# Reading a nanobody interface with an SPW repeat-containing protein

The surface this nanobody covers is largely polar, formed by two loops of the target and the helix ends beside them. The target is an SPW repeat-containing protein from Sphingobacteriaceae. All structures and outcomes here come from computer modelling, and none has been tested experimentally.

Target sequence: MKRPISRKAHGIADWTYIPLTALAPELLHFKNDKKPATLARLMAAAMLGSALVTRSEWGLFKYMPFKAHLGADIALGAVSLLAPWFGKFSDNAAARNTFLVIGLSGIVIGGLLTQRKEM

Starting nanobody: QVQLVESGGGLVQAGGSLRLSCAASGRTSSIRVMGWFRQAPGKEREIVGAIYGSSGSIYYADSVRGRVTISRDYAQNTVYLQMNSLKPEDTAVYYCAAIGPPPQYDVEDEKDYHYWGQGTQVTVSS

Predicted structure:
């Protein structure tokens, strides 16, 4: 099975990752490091916006093709992977590891595991 | 492994300003956070603020927010505490402290700070 995750199942992952990304600074104890904390909240807002406008079972406004949503997931994943070094917080292990996990998850799920069939 | 030396303390009139310095030496590349604490007579030591090593993010305790500024000279491994609008209640011994490379830490918790300076007295007269 090359791509086991349906569009519907992918939306569950989106809606799980959004609140976890937004609250990661509190949950993983880096809220006082304002740069990664703010970036995590901005990433969550971008993920929420993408989820709301996507033509999927979980989208509200359904303007954006699902393939474009997967492209956005990959782009945000790449930003997340690079952020600890470009944002100069790679020495903060909690924040760094959080962004690495979110980034890798976005690229793998969005780029490799999710079916690209449109609604 | 890391030595911290504070300077700049002294006597100042209420409403005045004072700039404290903390020079770090030794294995300074291992420092993740540098912080300022203070201990007034008869009180427990409390956080004033802290600065993250690479990111430069700064935390300020609510009791001093708006009146202090923390800054850093990366070339000299020195952190500064600029205090303005000083009040007699700011009278305390001020300590520089640093967190090494733990996996996680809380910049407000003095137990997470591994290295401490000797302290410098700040006295604010009315």
């Amino acid at each position: 099975m090359k791509r086991p995750i349906s569009r519907k199942a992918h939306g569950i992952a989106d809606w799980t990752y959004i609140p976890l990304t937004a609250l990661a600074p509190e949950l993983l104890h880096f809220k006082n490091d304002k740069k990664p904390a703010t970036l995590a909240r901005l990433m969550a807002a971008a993920m929420l916006g993408s989820a709301l406008v996507t033509r999927s079972e979980w989208g509200l406004f359904k303007y954006m093709p699902f393939k474009a949503h997967l492209g956005a997931d990959i782009a945000l994943g790449a930003v997340s992977l690079l952020a600890p070094w470009f944002g100069k917080f790679s020495d903060n292990a909690a924040a760094r590891n959080t962004f690495l996990v979110i980034g890798l998850s976005g690229i793998v799920i969005g780029g490799l595991l999710t079916q690209r069939k449109e609604m | 492994q890391v030595q911290l030396v504070e300077s700049g303390g002294g006597l100042v009139q209420a409403g005045g300003s004072l700039r404290l310095s903390c020079a770090a030496s030794g294995r300074t590349s291992s420092i993740r956070v540098m912080g300022w604490f203070r201990q007034a007579p008869g009180k427990e030591r409390e956080i004033v603020g802290a600065i993250y090593g690479s990111s430069g993010s700064i935390y300020y305790a609510d009791s001093v927010r708006g009146r202090v500024t923390i800054s850093r000279d990366y070339a000299q491994n020195t952190v500064y505490l600029q205090m303005n609008s000083l009040k007699p209640e700011d009278t305390a011994v001020y300590y520089c402290a640093a967190i090494g490379p733990p996996p996680q830490y809380d910049v407000e918790d003095e137990k997470d700070y591994h290295y401490w300076g000797q302290g410098t007295q700040v006295t604010v007269s009315s």

Residues are numbered sequentially along each chain, not by an antibody scheme. One target patch runs from Leu28 to Lys35, and the other lies around Lys88 and Asp91. The binder's CDR2 loop bridges them, with Arg32 of CDR1 against the target's Asp91 and CDR3 beside the first patch. Each candidate makes one change to the binder and is compared with the baseline, the best design so far.

## The loop around the target's Asn32 and Asp33

Tyr59Trp, in CDR2, is predicted to be deleterious. The tyrosine rests against the target's Asn32. With the larger tryptophan, the binder cannot be placed reliably, so its new contacts are unknown. We keep the starting design.

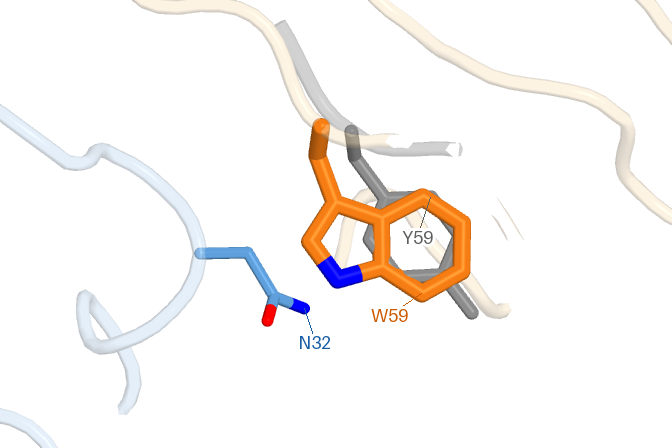
Tyr59Trp beside the target's Asn32, with the old side chain gray, the new one orange and target residues blue. Throughout, dashed lines are the polar contacts of just the one model drawn; the discussion ignores those that don't recur across predictions.

Tyr52Asn, also in CDR2, is predicted to be strongly deleterious. Tyr52 lies across the target's Asn32 and Asp33 and hydrogen-bonds to the Asp33 backbone. The variant has no dependable pose. Asparagine can form hydrogen bonds too, but probably lacks the reach and broad face that the ring supplies.

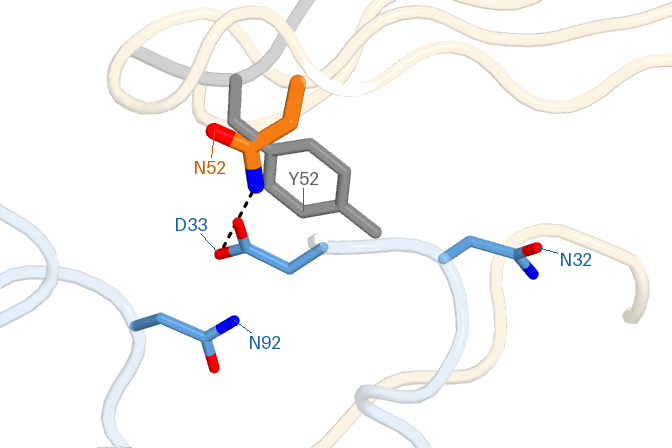
Tyr52Asn with the target's Asn32, Asp33 and Asn92.

For Ser57Tyr, the prediction is strongly deleterious. This CDR2 serine sits close against the target's Asp33 and Lys34, hydrogen-bonding to Asp33 and to the backbone of Lys34 and Lys35. No trustworthy complex emerges with tyrosine, whose hydroxyl is presumably held too far out to make those bonds.

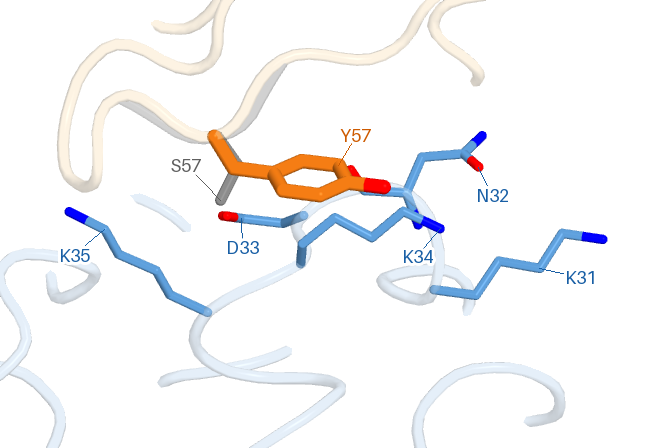
Ser57Tyr laid onto the baseline pose, with the target's Lys31 through Lys35.

Val107His, in CDR3, is expected to be highly deleterious. Valine makes a simple packing contact with the target's Asn32, and histidine leaves the docking uncertain. A larger, polar ring may fit poorly where a compact nonpolar group sat.

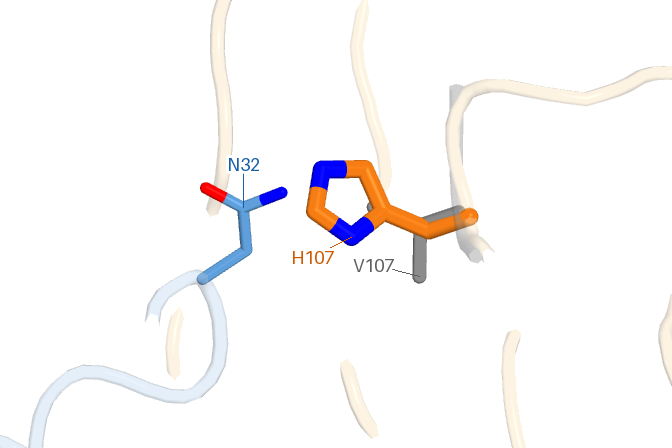
Val107His laid onto the baseline pose, beside the target's Asn32.

Ser57His is predicted to be strongly deleterious. Serine's bonds around the target's Asp33 again give way to an unresolved pose. Histidine and tyrosine are both bulky, which suggests that hydrogen-bonding ability is of little use here unless the side chain is short.

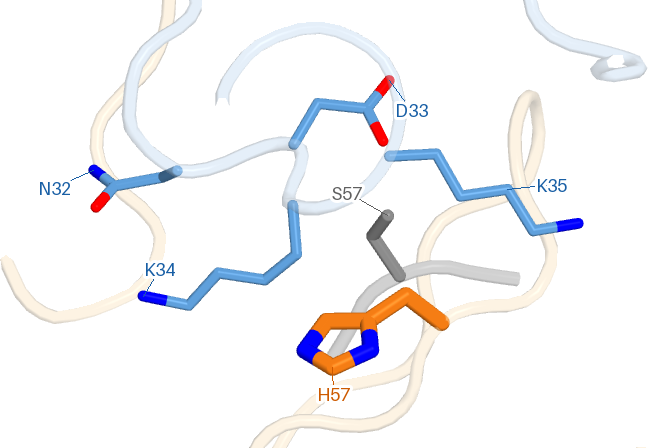
Ser57His with the target's Asn32, Asp33, Lys34 and Lys35.

## CDR3 beside the target's Leu28 and His29

Gln104Ile is predicted to be beneficial. Glutamine hydrogen-bonds to the backbone of the target's Leu28, whereas isoleucine packs against Leu28 and His29. Elsewhere, the binder's Ser55 loses its contact with the target's Phe89. The likely lesson is that covering a nonpolar spot can be worth more than an exposed hydrogen bond, for which water competes. Ile104 joins the baseline.

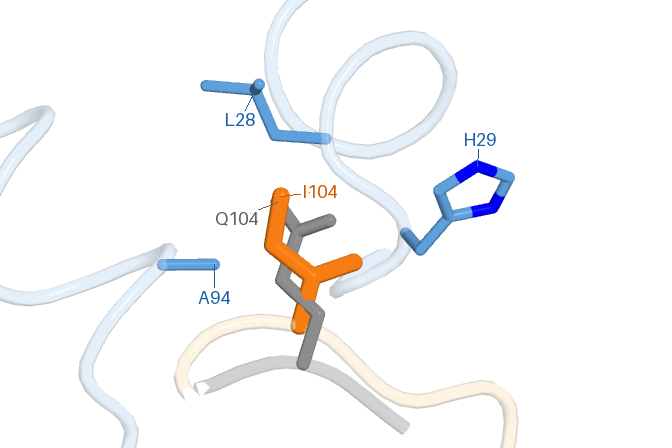
Gln104Ile with the target's Leu28, His29 and Ala94.

Next door, Tyr105Gln is predicted to be strongly deleterious. Tyr105 only grazes the target's His29 and Asn92, yet glutamine yields no reliable pose. Such light contacts do not explain so large a loss, although the tyrosine may help shape CDR3.

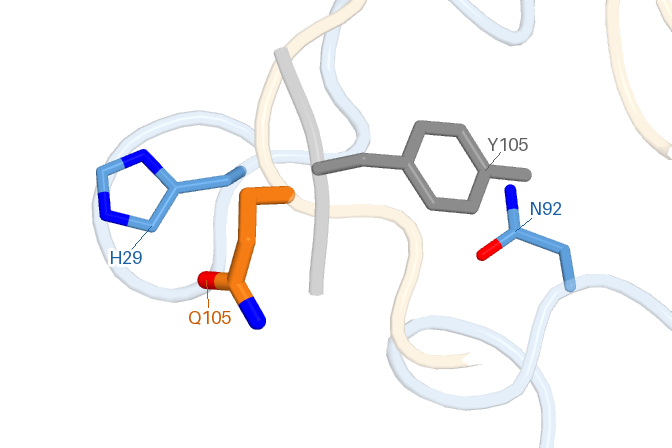
Tyr105Gln with the target's His29 and Asn92.

## Where CDR2 and CDR3 meet both target patches

Ser54Asp, in CDR2, is computed to be highly deleterious. Ser54 touches the target's Lys88 and hydrogen-bonds to Asp91 through both side chain and backbone. The aspartate variant cannot be placed with confidence. Despite the nearby lysine, it probably suffers from replacing a hydrogen-bond donor with a negative charge next to Asp91.

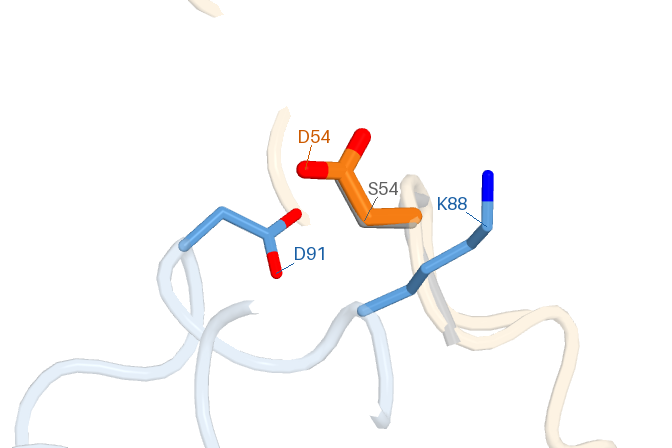
Ser54Asp with the target's Lys88 and Asp91.

For Tyr52Asp, the prediction is strongly deleterious. The ring that covers the target's Asn32 and Asp33 is removed, and no clear pose remains. Charge repulsion from Asp33 may contribute, but neutral asparagine also fares badly, so loss of the tyrosine is the simpler explanation.

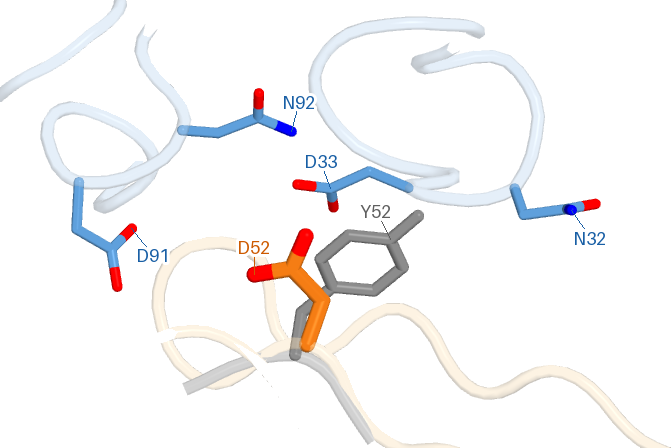
Tyr52Asp laid onto the baseline pose, with the target's Asn32, Asp33, Asp91 and Asn92.

Tyr105Phe is predicted to be strongly deleterious. It removes only the hydroxyl from a residue that brushes the target's His29 and Asn92, but the pose becomes uncertain. Together with the glutamine result, this suggests that neither a ring nor a polar tip suffices alone. The contacts do not reveal why.

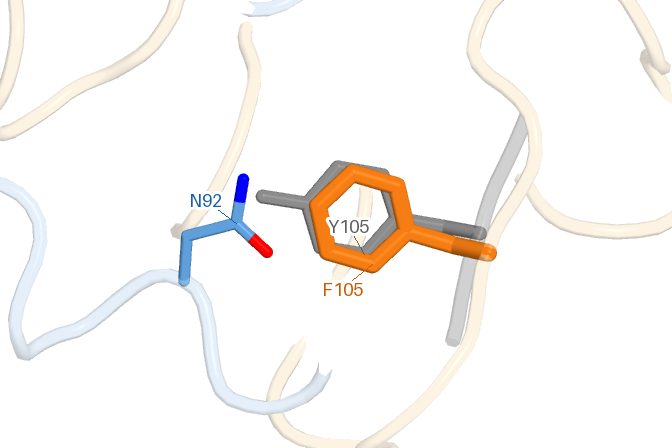
Tyr105Phe beside the target's Asn92.

Ser55Thr, in CDR2, is expected to be highly deleterious. Ser55 links the two target patches: its side chain hydrogen-bonds to Asp33, while its backbone bonds to Lys35 and to the backbone of Lys88. Threonine keeps the hydroxyl but gives no dependable complex. Its extra methyl may crowd the junction or disfavor the local backbone shape.

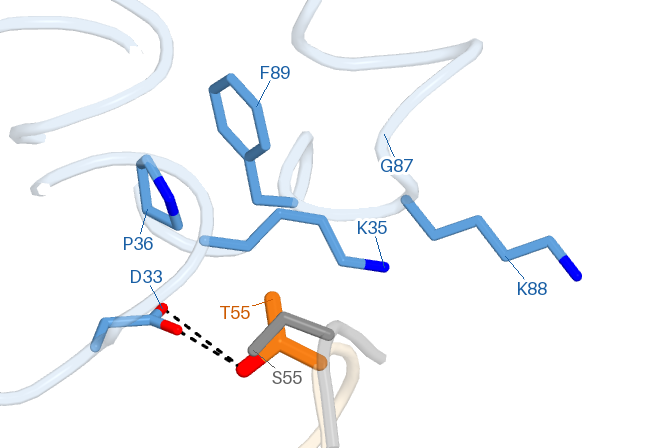
Ser55Thr with the target's Asp33, Lys35, Pro36, Gly87, Lys88 and Phe89.

Ser54Tyr is predicted to be strongly deleterious. Serine's contacts with the target's Lys88 and Asp91 are exchanged for an unsettled pose. A rigid ring may be unable to fit against this loop while keeping a donor near Asp91.

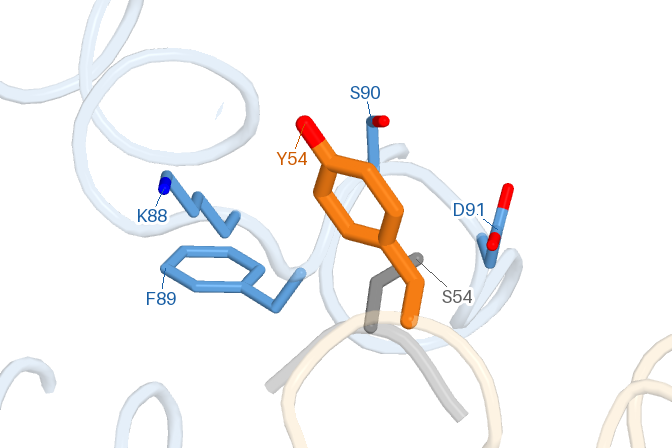
Ser54Tyr with the target's Lys88, Phe89, Ser90 and Asp91.

Tyr59Trp, now tried on the baseline carrying Ile104, is again predicted to be deleterious. This time a pose is available, in which tryptophan packs against the target's Asn32, as tyrosine does, and adds a hydrogen bond to it. The contacts therefore do not account for the outcome, and an added bond is no guarantee of a better design. Tyr59 stays.

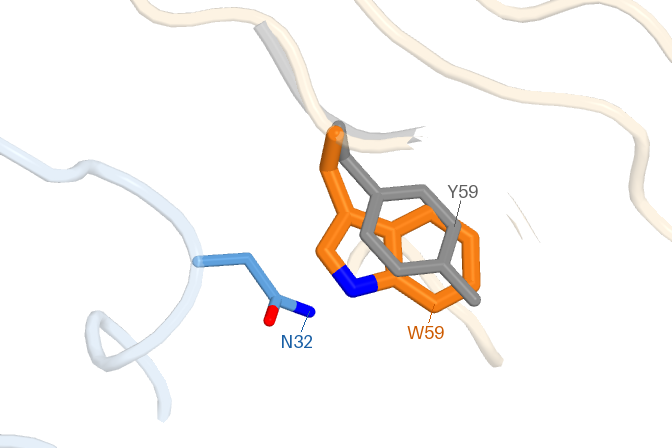
Tyr59Trp on the Ile104 baseline, beside the target's Asn32.

## Around the target's Asp91

Ile31Ala, in CDR1, is predicted to be strongly deleterious. Isoleucine has only a glancing contact with the target's Asp91, yet alanine leaves the binder without a reliable placement. The interface does not explain this, though Ile31 may support the binder's own loops.

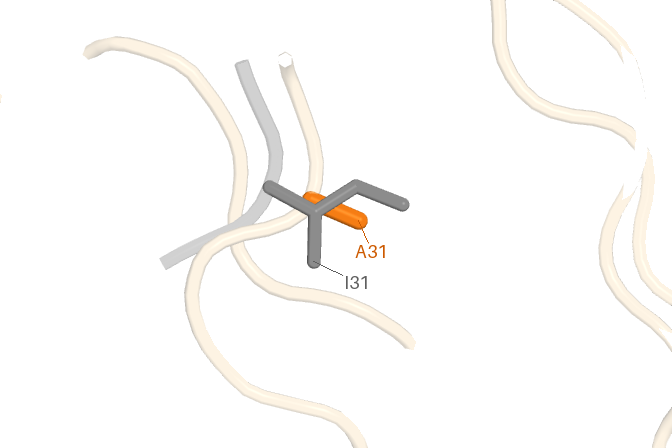
Ile31Ala, with no target residue near enough to be drawn.

Ser54Gln is predicted to be beneficial. Like serine, glutamine touches the target's Lys88 and bonds to Asp91 through its own backbone. It also packs against Asp91 and hydrogen-bonds to Ser90 and to the backbone of Ser90 and Asp91, in place of serine's side-chain bond. Size alone is thus not the obstacle at this position. A neutral, flexible amide apparently adapts to the loop in a way that aspartate and tyrosine cannot. Gln54 is carried forward.

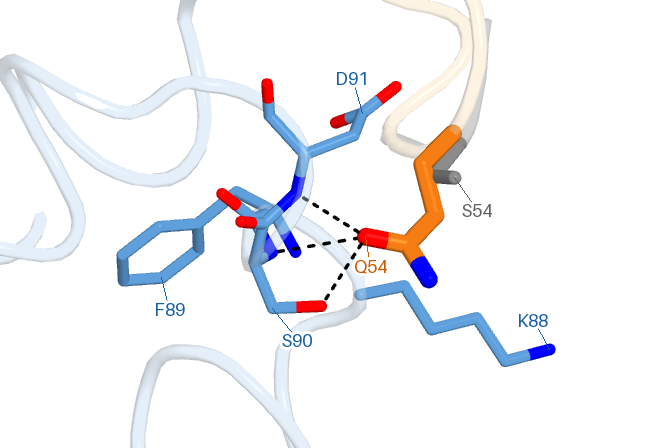
Ser54Gln with the target's Lys88, Phe89, Ser90 and Asp91.

For the neighboring Gly53Ala, the prediction is beneficial. Glycine and alanine both make only faint contact with the target's Asp91, so the contacts offer no explanation. Alanine restricts backbone freedom and may steady CDR2 in a useful shape. The baseline takes up Ala53.

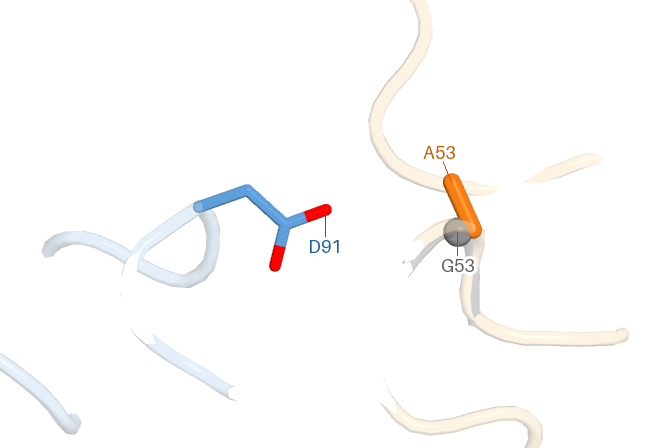
Gly53Ala beside the target's Asp91.

## CDR3 beside the target's Ala93 and Ala94

Pro102Ala is predicted to be beneficial. Proline has no consistent contact with the target, and alanine just brushes the target's Ala93. The clearer gains lie elsewhere: the binder's Gln54 now packs against the target's Phe89, Ile104 against Ala94, and Asp106 against His29. Removing proline's backbone constraint may let CDR3 settle closer. Ala102 is retained.

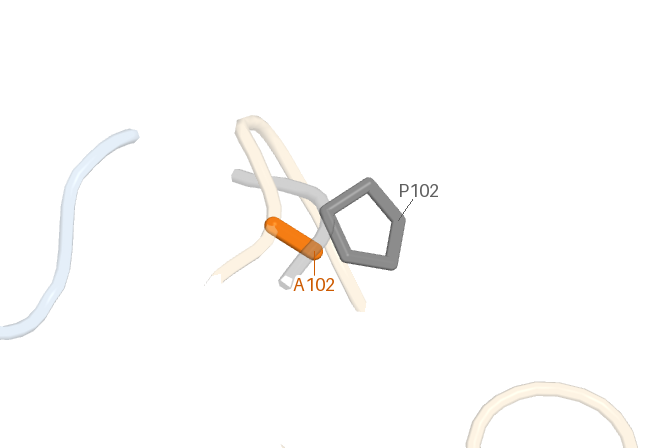
Pro102Ala, with no target residue within drawing distance.

## The assembled interface

The best design combines Gly53Ala, Ser54Gln, Pro102Ala and Gln104Ile. It is predicted to be far better than the start, and its interface is modelled with confidence. That interface also includes a backbone hydrogen bond from the binder's Pro103 to the target's Ala94 and a salt bridge from the binder's Glu108 to the target's Lys31, neither traced to a single change.

Final nanobody: QVQLVESGGGLVQAGGSLRLSCAASGRTSSIRVMGWFRQAPGKEREIVGAIYAQSGSIYYADSVRGRVTISRDYAQNTVYLQMNSLKPEDTAVYYCAAIGPAPIYDVEDEKDYHYWGQGTQVTVSS

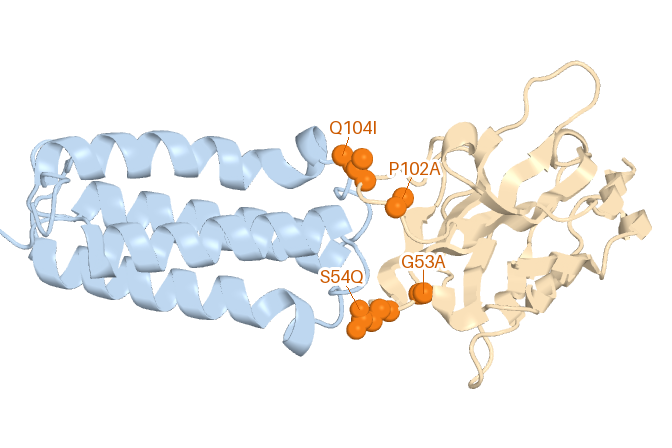
The final complex, with the target pale blue, the binder pale orange and the changed side chains as orange spheres.

## What this target wants from a binder

The predictions favor a closely fitted, polar CDR2. Around the target's Asn32 and Asp33, that means tyrosines at binder positions 52 and 59, serines at 55 and 57, and compact Val107 from CDR3. Against the target's Lys88 to Asp91, they favor a flexible, neutral amide at 54, with alanine at 53. The binder's Arg32 and Glu108 also contact these patches, but neither was varied.

In CDR3, the predictions favor nonpolar isoleucine at 104, against the target's Leu28, His29 and Ala94, and alanine over proline at 102. They argue against rings at 54 or 57, threonine at 55, aspartate at 52 or 54, asparagine at 52, tryptophan at 59 and histidine at 107. They also favor keeping the binder's Ile31 and Tyr105, whose light contacts understate their apparent importance.